# Interface substitutions in a minibinder against a bacteriocin immunity protein

The target is a bacteriocin immunity protein, one of a class that protects bacteria from their own antimicrobial products. The site is a largely helical surface on which hydrophobic side chains lie among polar and charged ones.

Target sequence: MVNKTEVVNTMQALVSELQKNHAQSETTSYVSETLQKLKKSDGVAFTGSLQLFFNQANIVKISDNIQLNKEEKTLWRKLFAFNSLGNNLWGASL

Starting binder sequence (84 residues): SLIEAIRARRALRRLKAINNEVTEYVSEVLDNDPNPSEETRAILRSLVTIVISLIEAFIKKFPKYTPDQLLDQLRYFKRYLKNN

The two are predicted to dock like this:
Amino acid sequence: MVNKTEVVNTMQALVSELQKNHAQSETTSYVSETLQKLKKSDGVAFTGSLQLFFNQANIVKISDNIQLNKEEKTLWRKLFAFNSLGNNLWGASL
Amino acid sequence: SLIEAIRARRALRRLKAINNEVTEYVSEVLDNDPNPSEETRAILRSLVTIVISLIEAFIKKFPKYTPDQLLDQLRYFKRYLKNN
């Protein structure tokens, strides 16, 4: 149900902003690595990689102790809006 | 056994829900207050400590059914406590 193009475009925009302000952070590396995996995948592999990101991304961010600016927060929230079934991720994971 | 696998999956699903709730809460609090009070910091550390304890209890009870993802989460939660 998730539009790959919209997800990839949103995540690319987020990576670009994170690279301006947090280039050396583990959060930036994690989102960037996820973006590359999403671009190279489709179907079940795409869905699985995206679900892993939704499960892990916030804990990576809070453990990294960085502060996102307004644009980064907007993109972060827009990206997580694609996660309509978050509580079922591990039960529905491939 | 099959019964053990079913019990592990049920426990893991519940643990996942708790993990997600706590990380979302902590993330939102910090997004809205980058320099939280000591009282707030203590509450966040307590929540994360509880989640760590639940993950460690799961690993002890169901070692054969512990996914790598859960071990990664444990590592990140411990890093949060070290840094905060």
């Amino acid at each position: 149900m998730v539009n790959k193009t919209e997800v990839v475009n949103t995540m690319q925009a987020l990576v670009s902003e994170l690279q301006k302000n947090h280039a050396q952070s583990e959060t930036t590396s994690y989102v960037s690595e996820t973006l590359q995996k999403l671009k190279k995948s489709d179907g079940v592999a795409f869905t699985g990689s995206l679900q892993l990101f939704f499960n892990q991304a916030n804990i990576v961010k809070i453990s990294d102790n960085i502060q996102l600016n307004k644009e980064e927060k907007t993109l972060w929230r827009k990206l997580f809006a694609f996660n309509s079934l978050g509580n079922n991720l591990w039960g529905a994971s491939l | 056994s099959l019964i053990e696998a079913i019990r592990a999956r049920r426990a893991l699903r519940r643990l996942k829900a708790i993990n997600n709730e706590v990380t979302e809460y902590v993330s939102e609090v910090l997004d809205n207050d980058p320099n939280p009070s000591e009282e707030t910091r203590a509450i966040l550390r307590s929540l994360v400590t509880i989640v760590i304890s639940l993950i460690e209890a799961f690993i002890k009870k169901f070692p054969k059914y512990t996914p790598d993802q859960l071990l990664d989460q444990l590592r990140y939660f411990k890093r949060y406590l070290k840094n905060n």

In the starting complex, binder helices 1 and 3 cover target I59, V60 and I62, form salt bridges with target K61 and E26, and also touch target W90. All structures and effects on binding described here are computed predictions, not laboratory measurements. Each variant is compared with the baseline, the best design up to that point.

## Helix 3 and the charged rim

The first variant combines D31K and Q69F. Binder D31 forms a salt bridge with target K61 and meets K73 through packing and a backbone hydrogen bond, while binder Q69 rests against target L52 and W90. The model estimates that the pair greatly diminishes binding. No reliable placement of the binder emerges. Repulsion between lysines or crowding by the phenylalanine could be responsible.

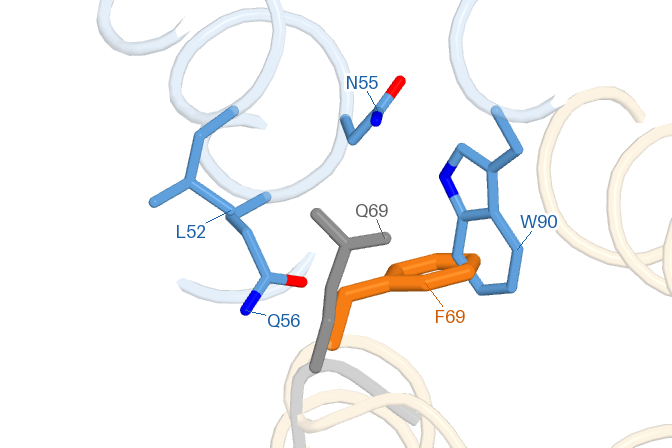
Q69F is laid onto the earlier design's pose, with the old side chain gray, the new one orange, and target L52, N55, Q56 and W90 blue. Only one of the repeated predictions is pictured each time, with dashes for its possible hydrogen bonds; the description keeps to bonds found in a majority of the models.

Y76L replaces a helix 3 tyrosine that hydrogen-bonds to target E26 and covers I59, V60 and S63. This form is predicted to perform on a par with the baseline, which is retained. Leucine keeps all the packing partners but loses the hydrogen bond, and binder L70 leaves target W90. Hydrophobic coverage seems to matter more here than the hydroxyl.

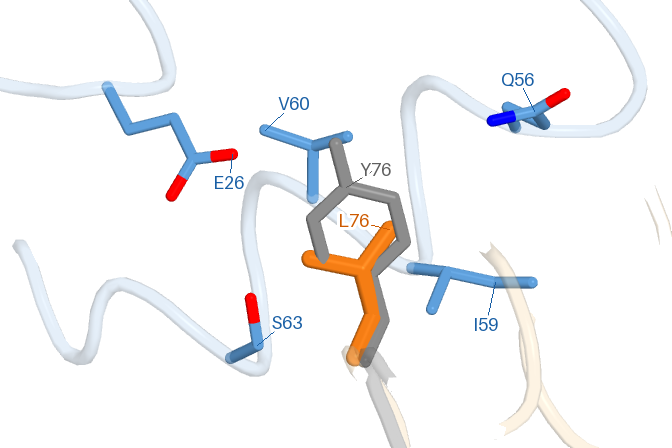
Y76L is shown with target E26, I59, V60 and S63.

Q69E puts a negative charge on the side chain touching target L52 and W90. Carrying it, the binder is expected to attach about as firmly, and the baseline stands. Glutamate still meets L52 and exchanges W90 for Q56, suggesting that a polar residue of similar shape serves equally well.

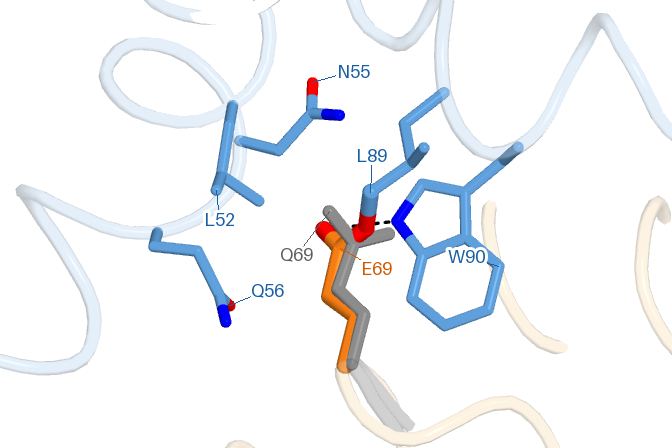
Q69E is shown with target L52, N55, Q56 and W90.

## The isoleucine patch and its borders

T23A and N32E both alter helix 1, where T23 lies against target I59 and N32 has no stable partner. The variant gains predicted affinity and becomes the baseline. A23 contacts target N58 as well as I59, E32 grazes target R77, and binder L12 loses target W90. A smaller residue may let the helix sit closer, and an acid may complement the arginine, but neither effect is isolated.

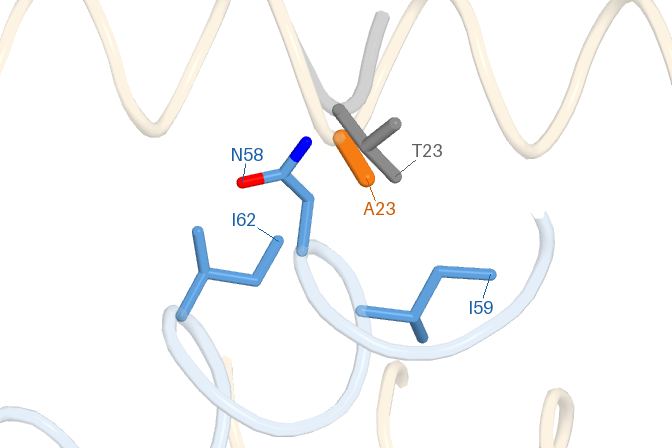
T23A is shown with target N58, I59 and I62.

V26S and F77L change a helix 1 valine touching target I62 and a helix 3 phenylalanine spanning I59 and I62. The model estimates a large loss of binding, so neither is kept. S26 still meets I62, but L77 reaches only I59. New contacts from binder R13, L30 and Y80 to target L94, I62 and S63, respectively, do not compensate. Poorer hydrophobic burial of I62 is a plausible cause, and either substitution could contribute.

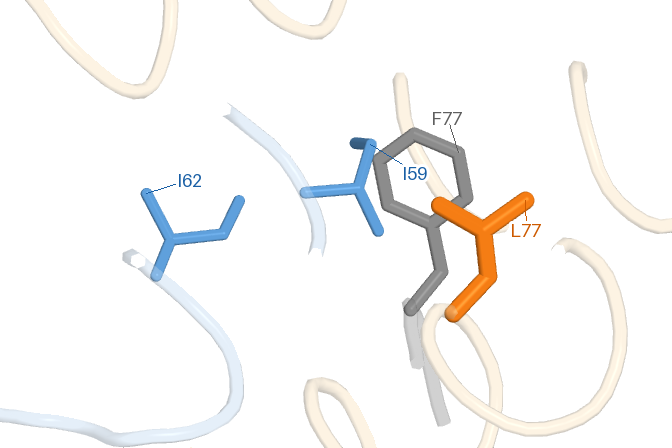
F77L is shown with target I59 and I62.

K16Y and E24S alter two charged residues of helix 1. In this baseline K16 has no persistent contact, and E24 only brushes target N58. The new form is predicted to outperform the baseline, and both substitutions carry forward. Y16 lies against target N55, whose backbone gains a hydrogen bond from binder Q73, while S24 remains in marginal contact with N58. The added packing may help, although a contribution from removing either charge cannot be excluded.

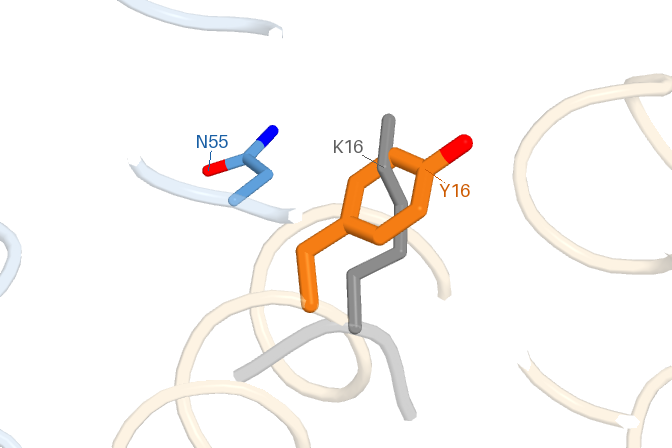
K16Y is shown with target N55.

Q69G and F77K both fall on helix 3. Binder Q69 now hydrogen-bonds to target Q56 and the L52 backbone, and F77 covers target I59 and I62. With this pair, the binder is expected to attach far less firmly, and the baseline is unchanged. G69 makes only a backbone hydrogen bond to Q56, and K77 touches only I59. Binder A23 and Q73 lose I59, although S27 gains target N58 and L30 gains I62. Glycine may destabilize the helix, and lysine probably suits the hydrophobic patch poorly.

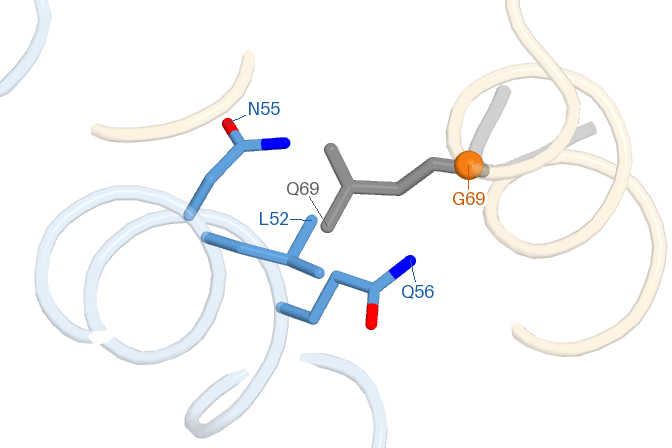
Q69G is shown with target L52, N55 and Q56.

L30S replaces a helix 1 leucine that makes only glancing contact with target Q67. The variant loses predicted affinity and is set aside. S30 hydrogen-bonds to target K61 and touches I62, but the binder shifts. Binder A23 loses target N58 and I59, and S27 loses its bond to K61, while Y16, N19 and N20 pick up contacts. The new arrangement apparently offers less than the one it displaces.

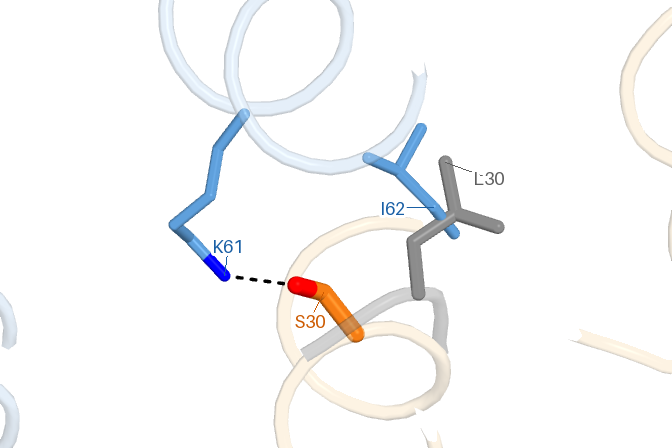
L30S is shown with target K61 and I62, with the old binder laid onto the new pose.

## Helix 1 and the scaffold behind it

A17G and E21Y change an alanine that skims target L89 and a glutamate resting on target N87. The model estimates essentially no change in binding, and the pair is not adopted. Neither new residue holds a steady contact, suggesting that these peripheral interactions contribute little.

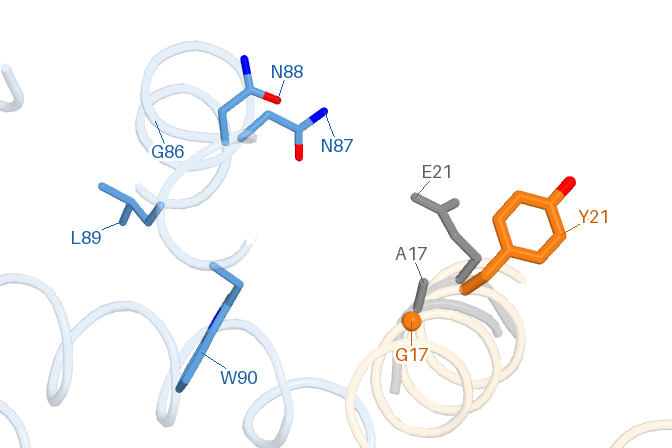
E21Y and A17G are shown with target G86 through W90.

V22L enlarges a helix 1 residue with no stable target contact. This form is predicted to perform far worse than the baseline and is dropped. The complex can no longer be modelled with confidence, so contacts offer no explanation. One possibility is that leucine disturbs the binder's internal packing.

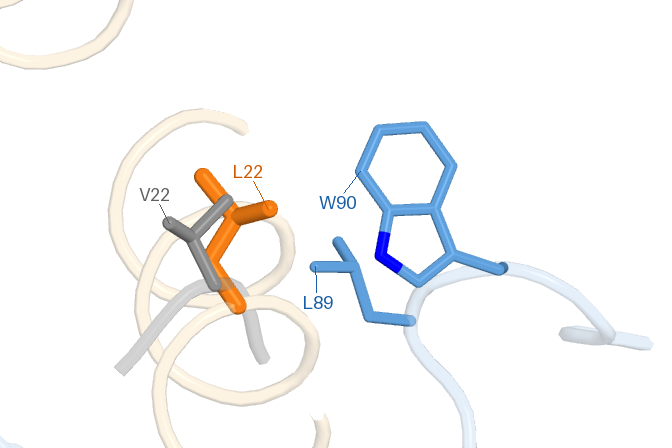
V22L is laid onto the earlier design's pose, with target L89 and W90.

V51A trims a helix 2 residue that likewise lacks a target partner. Carrying it, the binder is expected to attach more firmly, and this becomes the baseline. A51 remains away from the target, while binder N20 gains a hydrogen bond to target N58. The effect is presumably indirect, perhaps through an adjustment between the binder's helices.

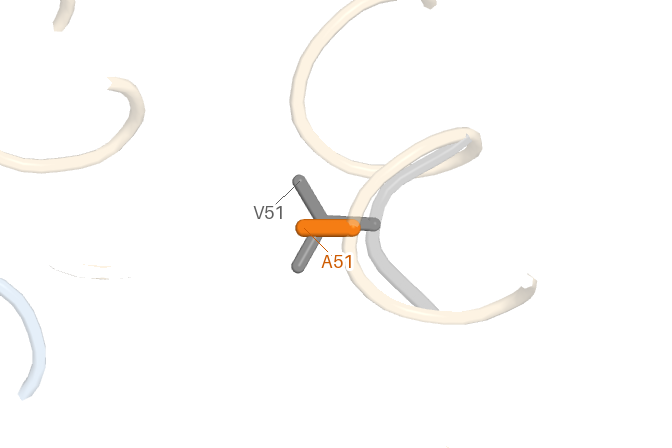
V51A is shown, with no target residue near enough to draw.

Y16M exchanges the ring lying against target N55 for a flexible, nonpolar chain. The variant roughly keeps its predicted affinity, and Y16 stays. Methionine also contacts N55, while binder Q69 rearranges its contacts around target L52 and Q56. An aromatic ring appears unnecessary at position 16.

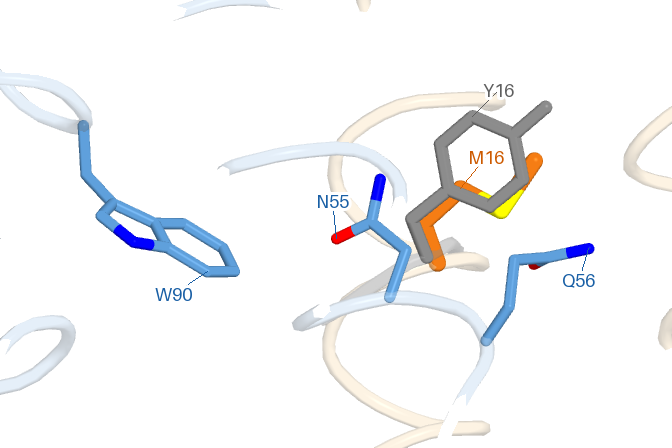
Y16M is shown with target N55, Q56 and W90.

N20Y replaces the helix 1 asparagine bonded to target N58. The model estimates that it boosts binding, and it enters the baseline. Y20 nestles against target F54 and F80 and hydrogen-bonds to N83, while binder S24 and S27 take over bonding to N58. Tyrosine probably fits because its ring meets aromatic neighbors and its hydroxyl can reach a polar one.

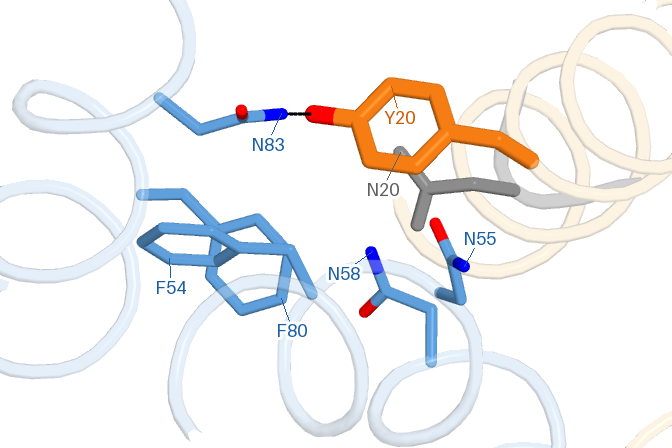
N20Y is shown with target F54, N58, F80 and N83.

## Around target K61 and I62

S27R is paired with Y80L. Binder S27 hydrogen-bonds to target N58 and K61, and binder Y80, on helix 3, leans on target I62. This form is predicted to fall far below the baseline and is not retained. It yields no dependable binding geometry. Arginine may crowd the site and repel K61, or leucine may cover I62 less well; the variant cannot distinguish these causes.

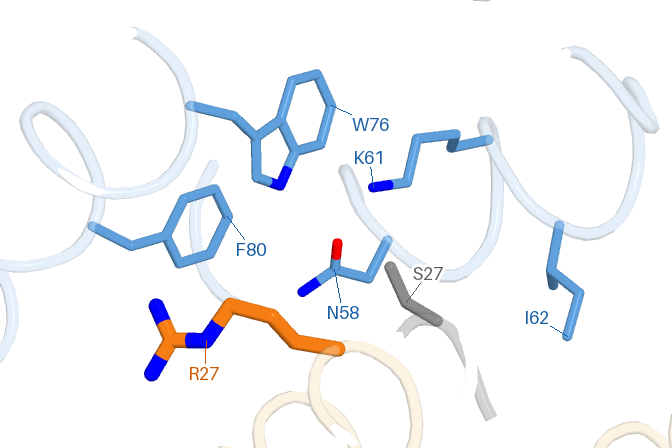
S27R is shown with target N58, K61, I62, W76 and F80.

D31N neutralizes the aspartate that pairs with target K61 and contacts K73. With it, the binder is expected to attach with similar firmness, and D31 remains. Asparagine loses the salt bridge but preserves the packing and backbone hydrogen bond with K73. The bridge thus seems dispensable, and its loss alone is unlikely to explain the earlier result for D31K with Q69F.

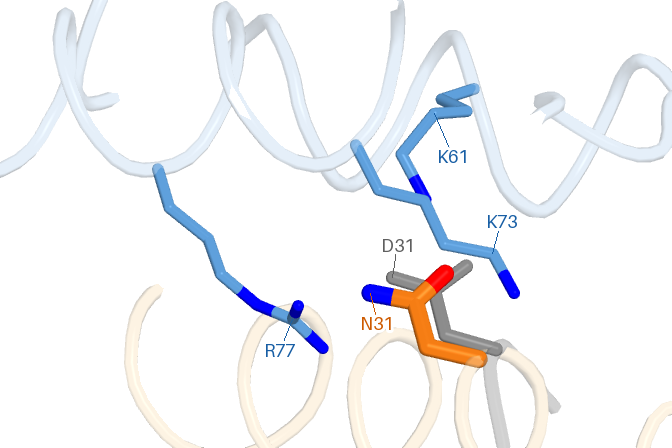
D31N is shown with target K61, K73 and R77.

D31N is next combined with Y80F, which removes the hydroxyl from the binder ring touching target I62. The variant keeps about the same predicted affinity, leaving the baseline in place. N31 again holds target K73, and binder F80 still meets I62, suggesting that the ring suffices for this contact.

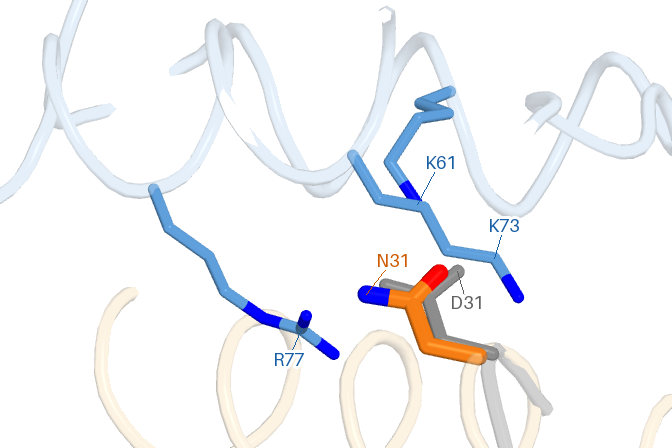
D31N in the paired variant is shown with target K61, K73 and R77.

## The complete interface

The best design carries K16Y, N20Y, T23A, E24S, N32E and V51A. It is predicted to bind far better than the starting design, and its confidently modelled interface includes a salt bridge between binder E32 and target R77.

Final binder sequence: SLIEAIRARRALRRLYAINYEVASYVSEVLDEDPNPSEETRAILRSLVTIAISLIEAFIKKFPKYTPDQLLDQLRYFKRYLKNN

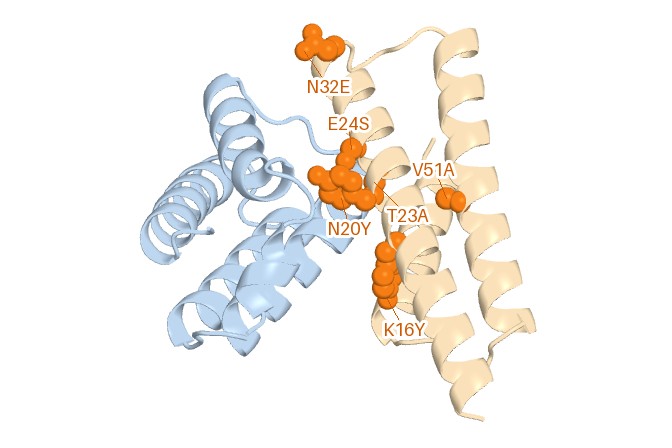
The final complex is shown with the target pale blue, the binder pale orange, and side chains that differ from the start as orange spheres.

The predictions favor hydrophobic coverage of target I59, V60 and I62, supplied by binder A23, V26, Y76, F77 and Y80. Leucine is tolerated at position 76 and phenylalanine at 80. Tyrosine at binder position 20 extends the interface to target F54, F80 and N83, while tyrosine and methionine serve similarly at 16. Around this center, the favored design has serines at 24 and 27 facing target N58, glutamines at 69 and 73 facing N55 and Q56, and complementary charges from E32 to target R77 and from R79 to target E26. Position 31 accepts aspartate or asparagine, and 69 also accepts glutamate.

The predictions disfavor serine at binder position 30 and leucine at 22. They also argue against positive charge at 27 or 31, smaller or more polar residues at 26 and 77, and glycine or phenylalanine at 69, although these cautions rest on paired substitutions. Positions without direct contact matter too, with alanine favored over valine at 51 and valine over leucine at 22.